Target, the enkurin domain of human enkurin: KRNEEIKKAQEDYDRYIQENLKKAAMKRLSDEEREAVLQGLKKNWEEVHKEFQSLSVFIDSIPKKIRKQRLEEEMKQLEHDIGIIEKHKIIYI

Starting design, a 76-residue minibinder: SDEARRLYIETVLAVFDEALKDDPEKYRIFLKIKEKIEEYVKNEDWEKARKNLIKIFAKFGLLISPEMKFAVLLED

Here is the predicted structure of the unmutated complex.
Amino acid sequence: KRNEEIKKAQEDYDRYIQENLKKAAMKRLSDEEREAVLQGLKKNWEEVHKEFQSLSVFIDSIPKKIRKQRLEEEMKQLEHDIGIIEKHKIIYI
Amino acid sequence: SDEARRLYIETVLAVFDEALKDDPEKYRIFLKIKEKIEEYVKNEDWEKARKNLIKIFAKFGLLISPEMKFAVLLED
């Protein structure tokens, strides 16, 4: 019981140390870096969207259906990341 | 510290490596940038290593998997 409390305190200290080491490694994105990430993500989204639009509305094969689904999933992931960059002015990487 | 920065970069690259390895087109692009980052890390050119890491995030996304949550810290 006392040994478990000591182990918990050691684990809490180790976690605190790991968090501080992580923060020391990270730097705030500059406004230019943040804009560059945002524009890269948006360009990627536009390229995926263009490929998605090139698919026929008429799905005539299983490979085309799978590709359409993959493109939809990719756009959703990019939209999520774009939203994060647009929502948060202070971002560390 | 340089050790913390090296660990961070290596961990981010490992997560991207696993996430991209099954997409040959993306993986080829990733490997070219990874090679540059590894060279800059070896030479302790941390600014250039970080600039190329940011290119990976811009190209492939920030949260490509749950394992990438450690790599981005958000503050209001």
């Amino acid at each position: 019981k006392r040994n478990e409390e000591i182990k918990k305190a050691q684990e809490d200290y180790d976690r605190y140390i790991q968090e501080n080491l992580k923060k020391a490694a990270m730097k705030r994105l500059s406004d230019e870096e943040r804009e560059a990430v945002l524009q890269g993500l948006k360009k990627n989204w536009e390229e995926v969207h263009k490929e998605f639009q090139s698919l026929s509305v008429f799905i005539d094969s299983i490979p085309k259906k799978i590709r359409k689904q993959r493109l939809e999933e990719e756009m959703k992931q990019l939209e999520h990341d774009i939203g994060i960059i647009e929502k948060h002015k202070i971002i560390y990487i | 510290s340089d050790e913390a920065r090296r660990l961070y970069i290596e961990t981010v690259l490992a997560v991207f490596d696993e996430a991209l390895k099954d997409d040959p087109e993306k993986y080829r692009i990733f490997l070219k940038i990874k090679e540059k980052i590894e060279e800059y890390v070896k030479n302790e050119d941390w600014e250039k290593a970080r600039k190329n890491l940011i290119k990976i995030f811009a190209k492939f996304g920030l949260l490509i998997s749950p394992e990438m949550k450690f790599a981005v810290l958000l503050e209001d």

The site includes the target's helical residues V37, D81 and I84, a loop around M26 and K27, and a strand from I90 to Y92, followed by the terminal I93. The binder meets it mainly through helices 1 and 3, the loop after helix 3, and a short strand that pairs with the target's. All structures and binding outcomes here are computed predictions, not measurements.

## Mutant 1: E75V

Predicted binding by the E75V mutant surpasses that of the starting design. On the binder's strand, both residues make a backbone hydrogen bond with target I90 and rest against I90 and Y92. Valine probably suits these hydrophobic neighbours better than a charged glutamate, and it favors strand geometry. The binder's loop also gains contacts with target D81 and I85. The swap is kept.

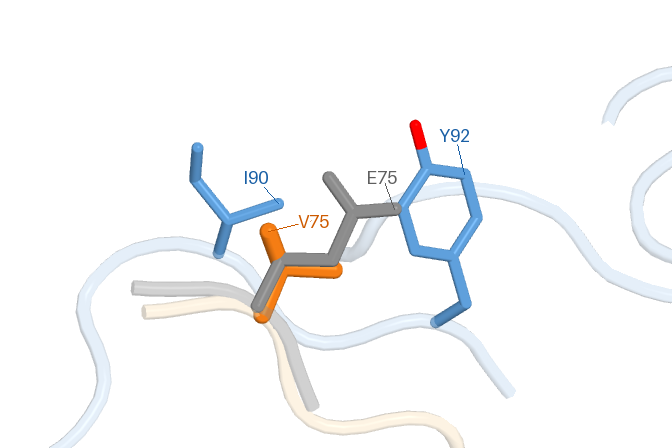
E75V beside target I90 and Y92, with the old side chain gray, the new one orange and target residues blue. Throughout, dashed lines are the polar contacts of just the one model drawn; the text counts only contacts that most of the models share.

## Mutant 2: R50D, F70L

This mutant is expected to bind far less tightly than the best design so far. In helix 3, binder R50 forms a salt bridge with target E33 and hydrogen bonds to the backbone of K27 and I93. Aspartate trades these for a salt bridge with K27. Binder L70, in the loop, gains contact with target Q18 and K22, so the lost arginine network is the likelier cause, though neither swap is isolated.

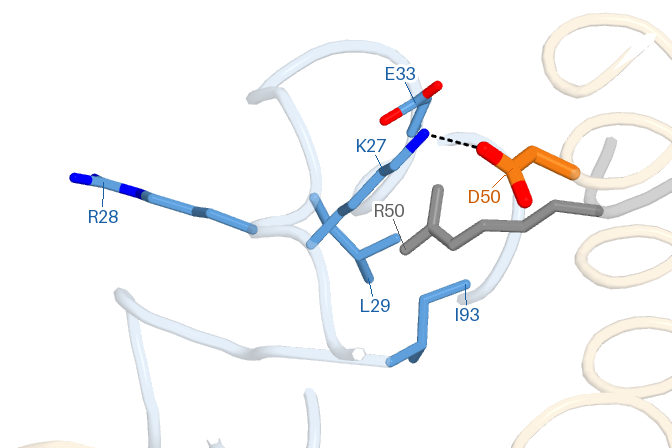
R50D with target K27, E33 and I93.

## Mutant 3: I54H, I64H

With I54H and I64H, the modelled association deteriorates sharply. In helix 3, binder I54 lies against target L29 and E33, while histidine leaves L29 and meets V37 and I93. In the loop, binder H64 loses isoleucine's contacts with target H80, D81 and I84, and the pose shifts. A polar ring may fit poorly at position 54, but the two effects cannot be separated.

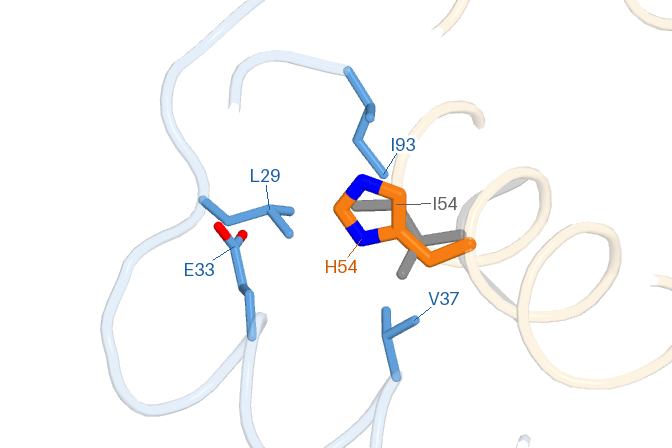
I54H among target L29, E33, V37 and I93.

## Mutant 4: A4G, L74E

Computed binding by this mutant trails that of the best design so far. Binder L74, on the strand, nestles against target I84, H88 and I91. Glutamate instead touches I90 and makes a backbone hydrogen bond to H88, and the binder moves. Charge plausibly suits this largely hydrophobic patch poorly. Binder position 4 only grazes the target either way, although glycine may loosen helix 1.

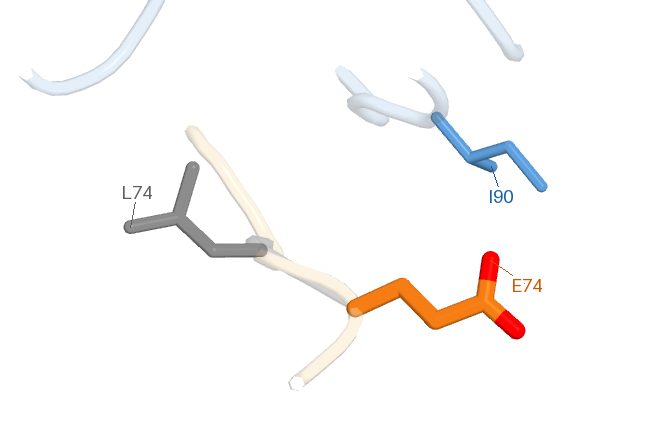
L74E near target I90, with the old binder laid onto the new pose.

## Mutant 5: S1L, V72Y, D76T

This mutant is predicted to bind much less tightly than the best design so far. At the binder's ends, L1 gains packing against target K23 and A25, and T76 gains backbone hydrogen bonds with target H88 and I90. However, binder V72 sits against target I93, which tyrosine only brushes. The pose shifts and binder A58 leaves target V37. The bulkier loop residue may be responsible, though it is not tested alone.

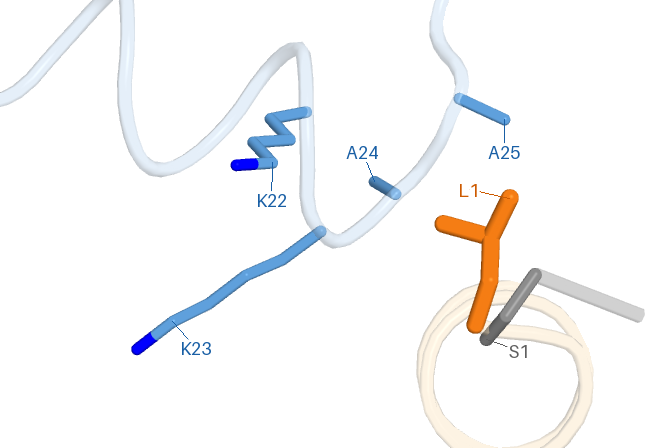
S1L beside target K23, A24 and A25.

## Mutant 6: L63F, D76N

With L63F and D76N, the predicted association seems to hold. In the binder's loop, F63 keeps leucine's contacts with target D81 and I85 and also reaches V37, I84 and I93. Binder N76 adds a hydrogen bond to target H88. The extra contacts bring no clear benefit, and the design with E75V alone stays ahead.

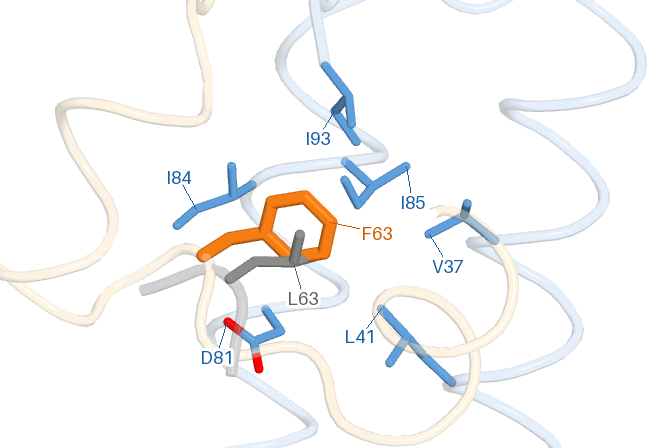
L63F among target V37, D81, I84, I85 and I93.

## Mutant 7: I64D, L73Y, V75E

Modelled binding by this mutant probably trails that of the best design so far. Binder D64 hydrogen bonds to target H80 but brings a negative charge close to D81. Binder Y73 stays paired with target Y92 and loses leucine's contact with M26. V75E reverses the earlier favorable swap, so both this reversal and charge repulsion could contribute.

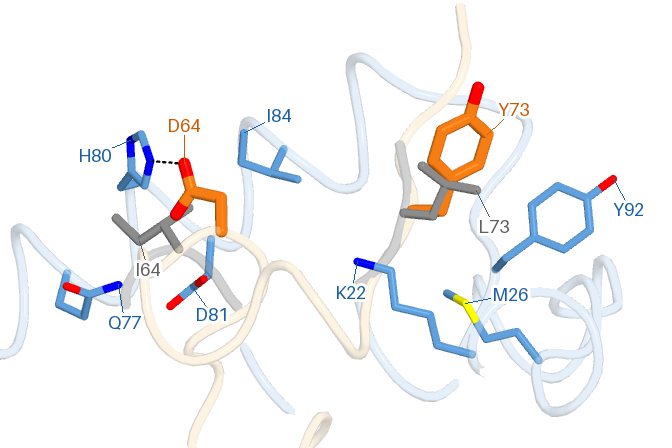
L73Y and I64D with target M26, H80, D81 and Y92.

## Mutant 8: R50V, A71W, V72L

This mutant is expected to bind far more weakly than the best design so far. The binder cannot be placed reliably, so its new contacts are unknown. Valine cannot reproduce the polar bonds from binder R50 to target K27, E33 and I93, which may explain the drop. The larger loop residues at 71 and 72, positions previously near target I93, could also interfere.

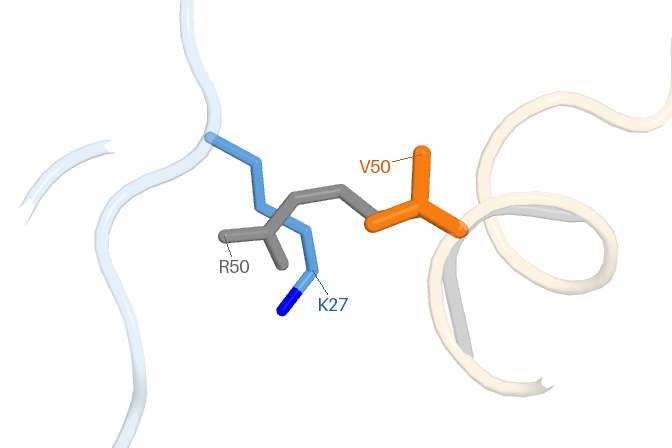
R50V near target K27, with the old binder laid onto the new pose.

## Mutant 9: I64G, L73K

With I64G and L73K, the computed association improves. Binder G64 keeps the backbone hydrogen bond to target D81 but gives up packing against H80 and I84. Binder K73 remains paired with target Y92 and loses contact with M26 in this model. These losses do not explain the gain, though glycine might ease strain in the loop. Both swaps are carried forward.

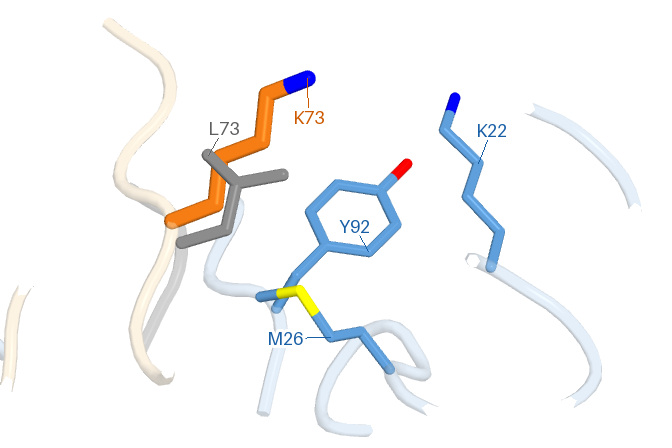
L73K with target K22, M26 and Y92.

## Mutant 10: A71H

Predicted binding by the A71H mutant resembles that of the best design so far. Binder A71 only skims target M26, Y92 and I93, whereas histidine leans on K22. Helix 1 also gains contacts with target Q18 and L21, without an evident advantage. The swap is not kept here.

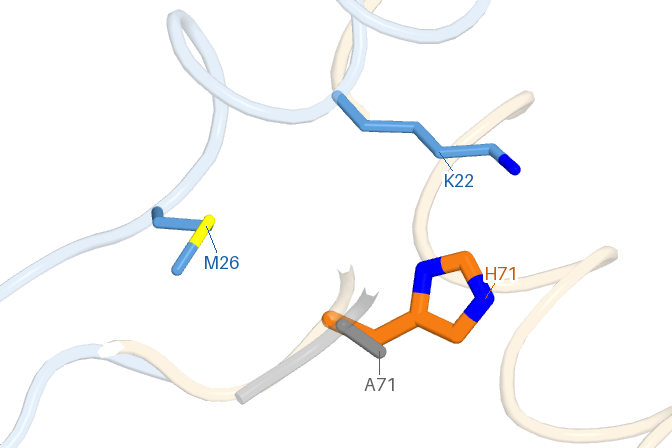
A71H beside target K22 and M26.

## Mutant 11: F57V, V72L, K73F

This mutant is predicted to bind far less tightly than the best design so far. In helix 3, binder F57 presses against target I93, which the shorter valine hardly reaches. Binder L72 now meets that residue, and binder F73 keeps the pairing with target Y92, but binder R50 loses its hydrogen bond to target I93. A disturbed fit around the target's terminus is plausible, with no single swap clearly responsible.

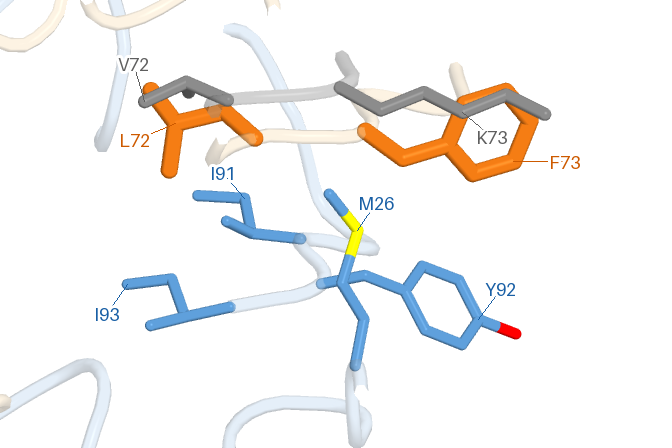
K73F and V72L with target M26, Y92 and I93.

## Mutant 12: F60K, L62H

With F60K and L62H, the modelled association seems unchanged. Where helix 3 meets the loop, binder K60 and H62 preserve the backbone hydrogen bonds to target Q77 and D81, respectively, and the histidine adds a bond to Q77. Reliance on backbone contacts may explain the tolerance. Neither swap is kept.

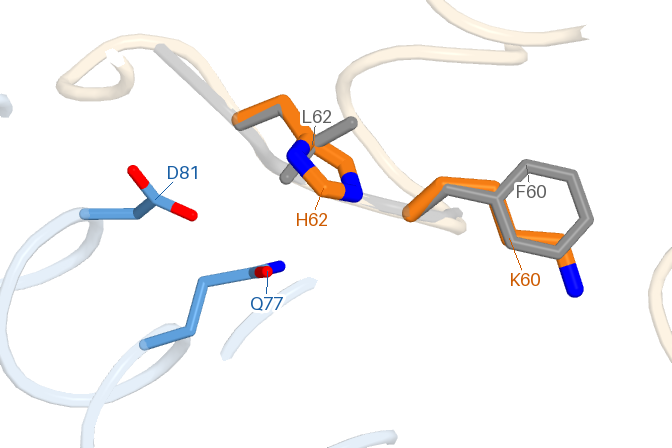
L62H and F60K near target Q77 and D81, with the old binder laid onto the new pose.

## Mutant 13: L53I, A71H, D76N

Computed binding by this mutant slightly surpasses that of the best design so far. In helix 3, binder I53 lightly touches target I93, where leucine has no steady contact. Binder H71 again rests on target K22, while binder N76 loses aspartate's hydrogen bond to target H88. Since A71H alone is neutral, the small gain seems to need at least one other swap. All three are kept.

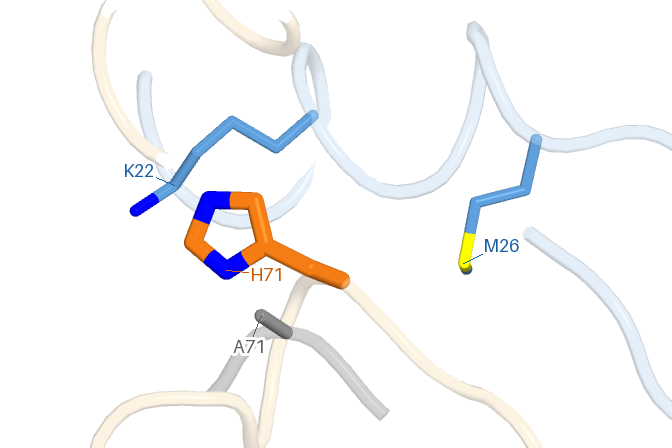
A71H with target K22 and M26.

## Mutant 14: G64H

The G64H mutant is expected to bind about as well as the best design so far. Histidine retains the backbone hydrogen bond to target D81, adds another bond to it, and lies against Q77 and H80. Lost packing elsewhere, including binder L62 on target Q77, may offset this. Glycine stays. The tolerance for histidine here points toward I54H as the problem in mutant 3, although the backgrounds differ.

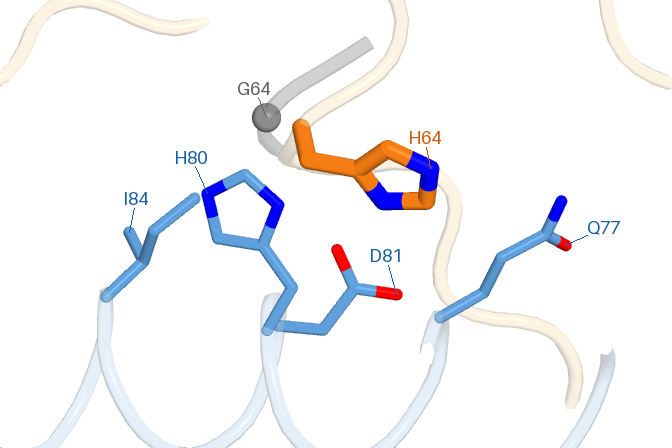
G64H among target Q77, H80, D81 and I84.

## The final design

Mutant 13 is the best overall: SDEARRLYIETVLAVFDEALKDDPEKYRIFLKIKEKIEEYVKNEDWEKARKNIIKIFAKFGLLGSPEMKFHVKLVN

It carries L53I, I64G, A71H, L73K, E75V and D76N. It is predicted to bind far better than the start, with a confidently modelled interface.

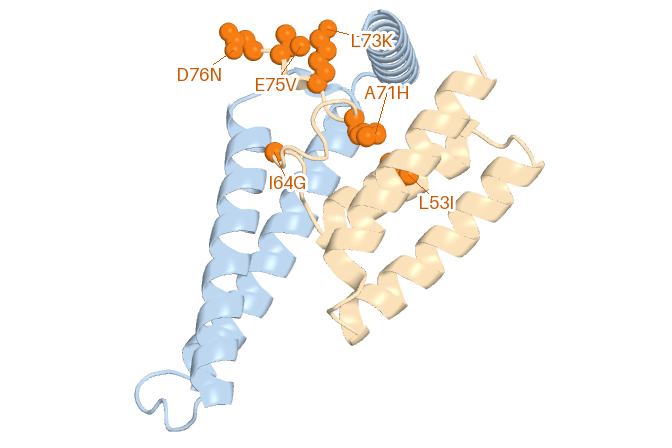
The final complex, with the target pale blue, the binder pale orange and side chains that differ from the start as orange spheres.

The predictions favor a binder strand paired with target I90 to Y92, with hydrophobic side chains at binder positions 74 and 75 rather than glutamate. Valine at 75 is the only gain isolated by a single swap. In helix 3, they favor arginine at 50 to bridge target E33 and the nearby backbone, isoleucine at 54 against target L29, and phenylalanine at 57 against target I93. Replacing these, or enlarging binder V72, is best avoided, although that evidence comes from combined swaps.

Binder positions 60 to 64 supply backbone hydrogen bonds to target Q77 and D81 and accept varied side chains. Glycine at 64 together with lysine at 73 is favored, while an acid beside target D81 is probably not. Adding bulk in this loop for extra contacts brings no clear predicted gain.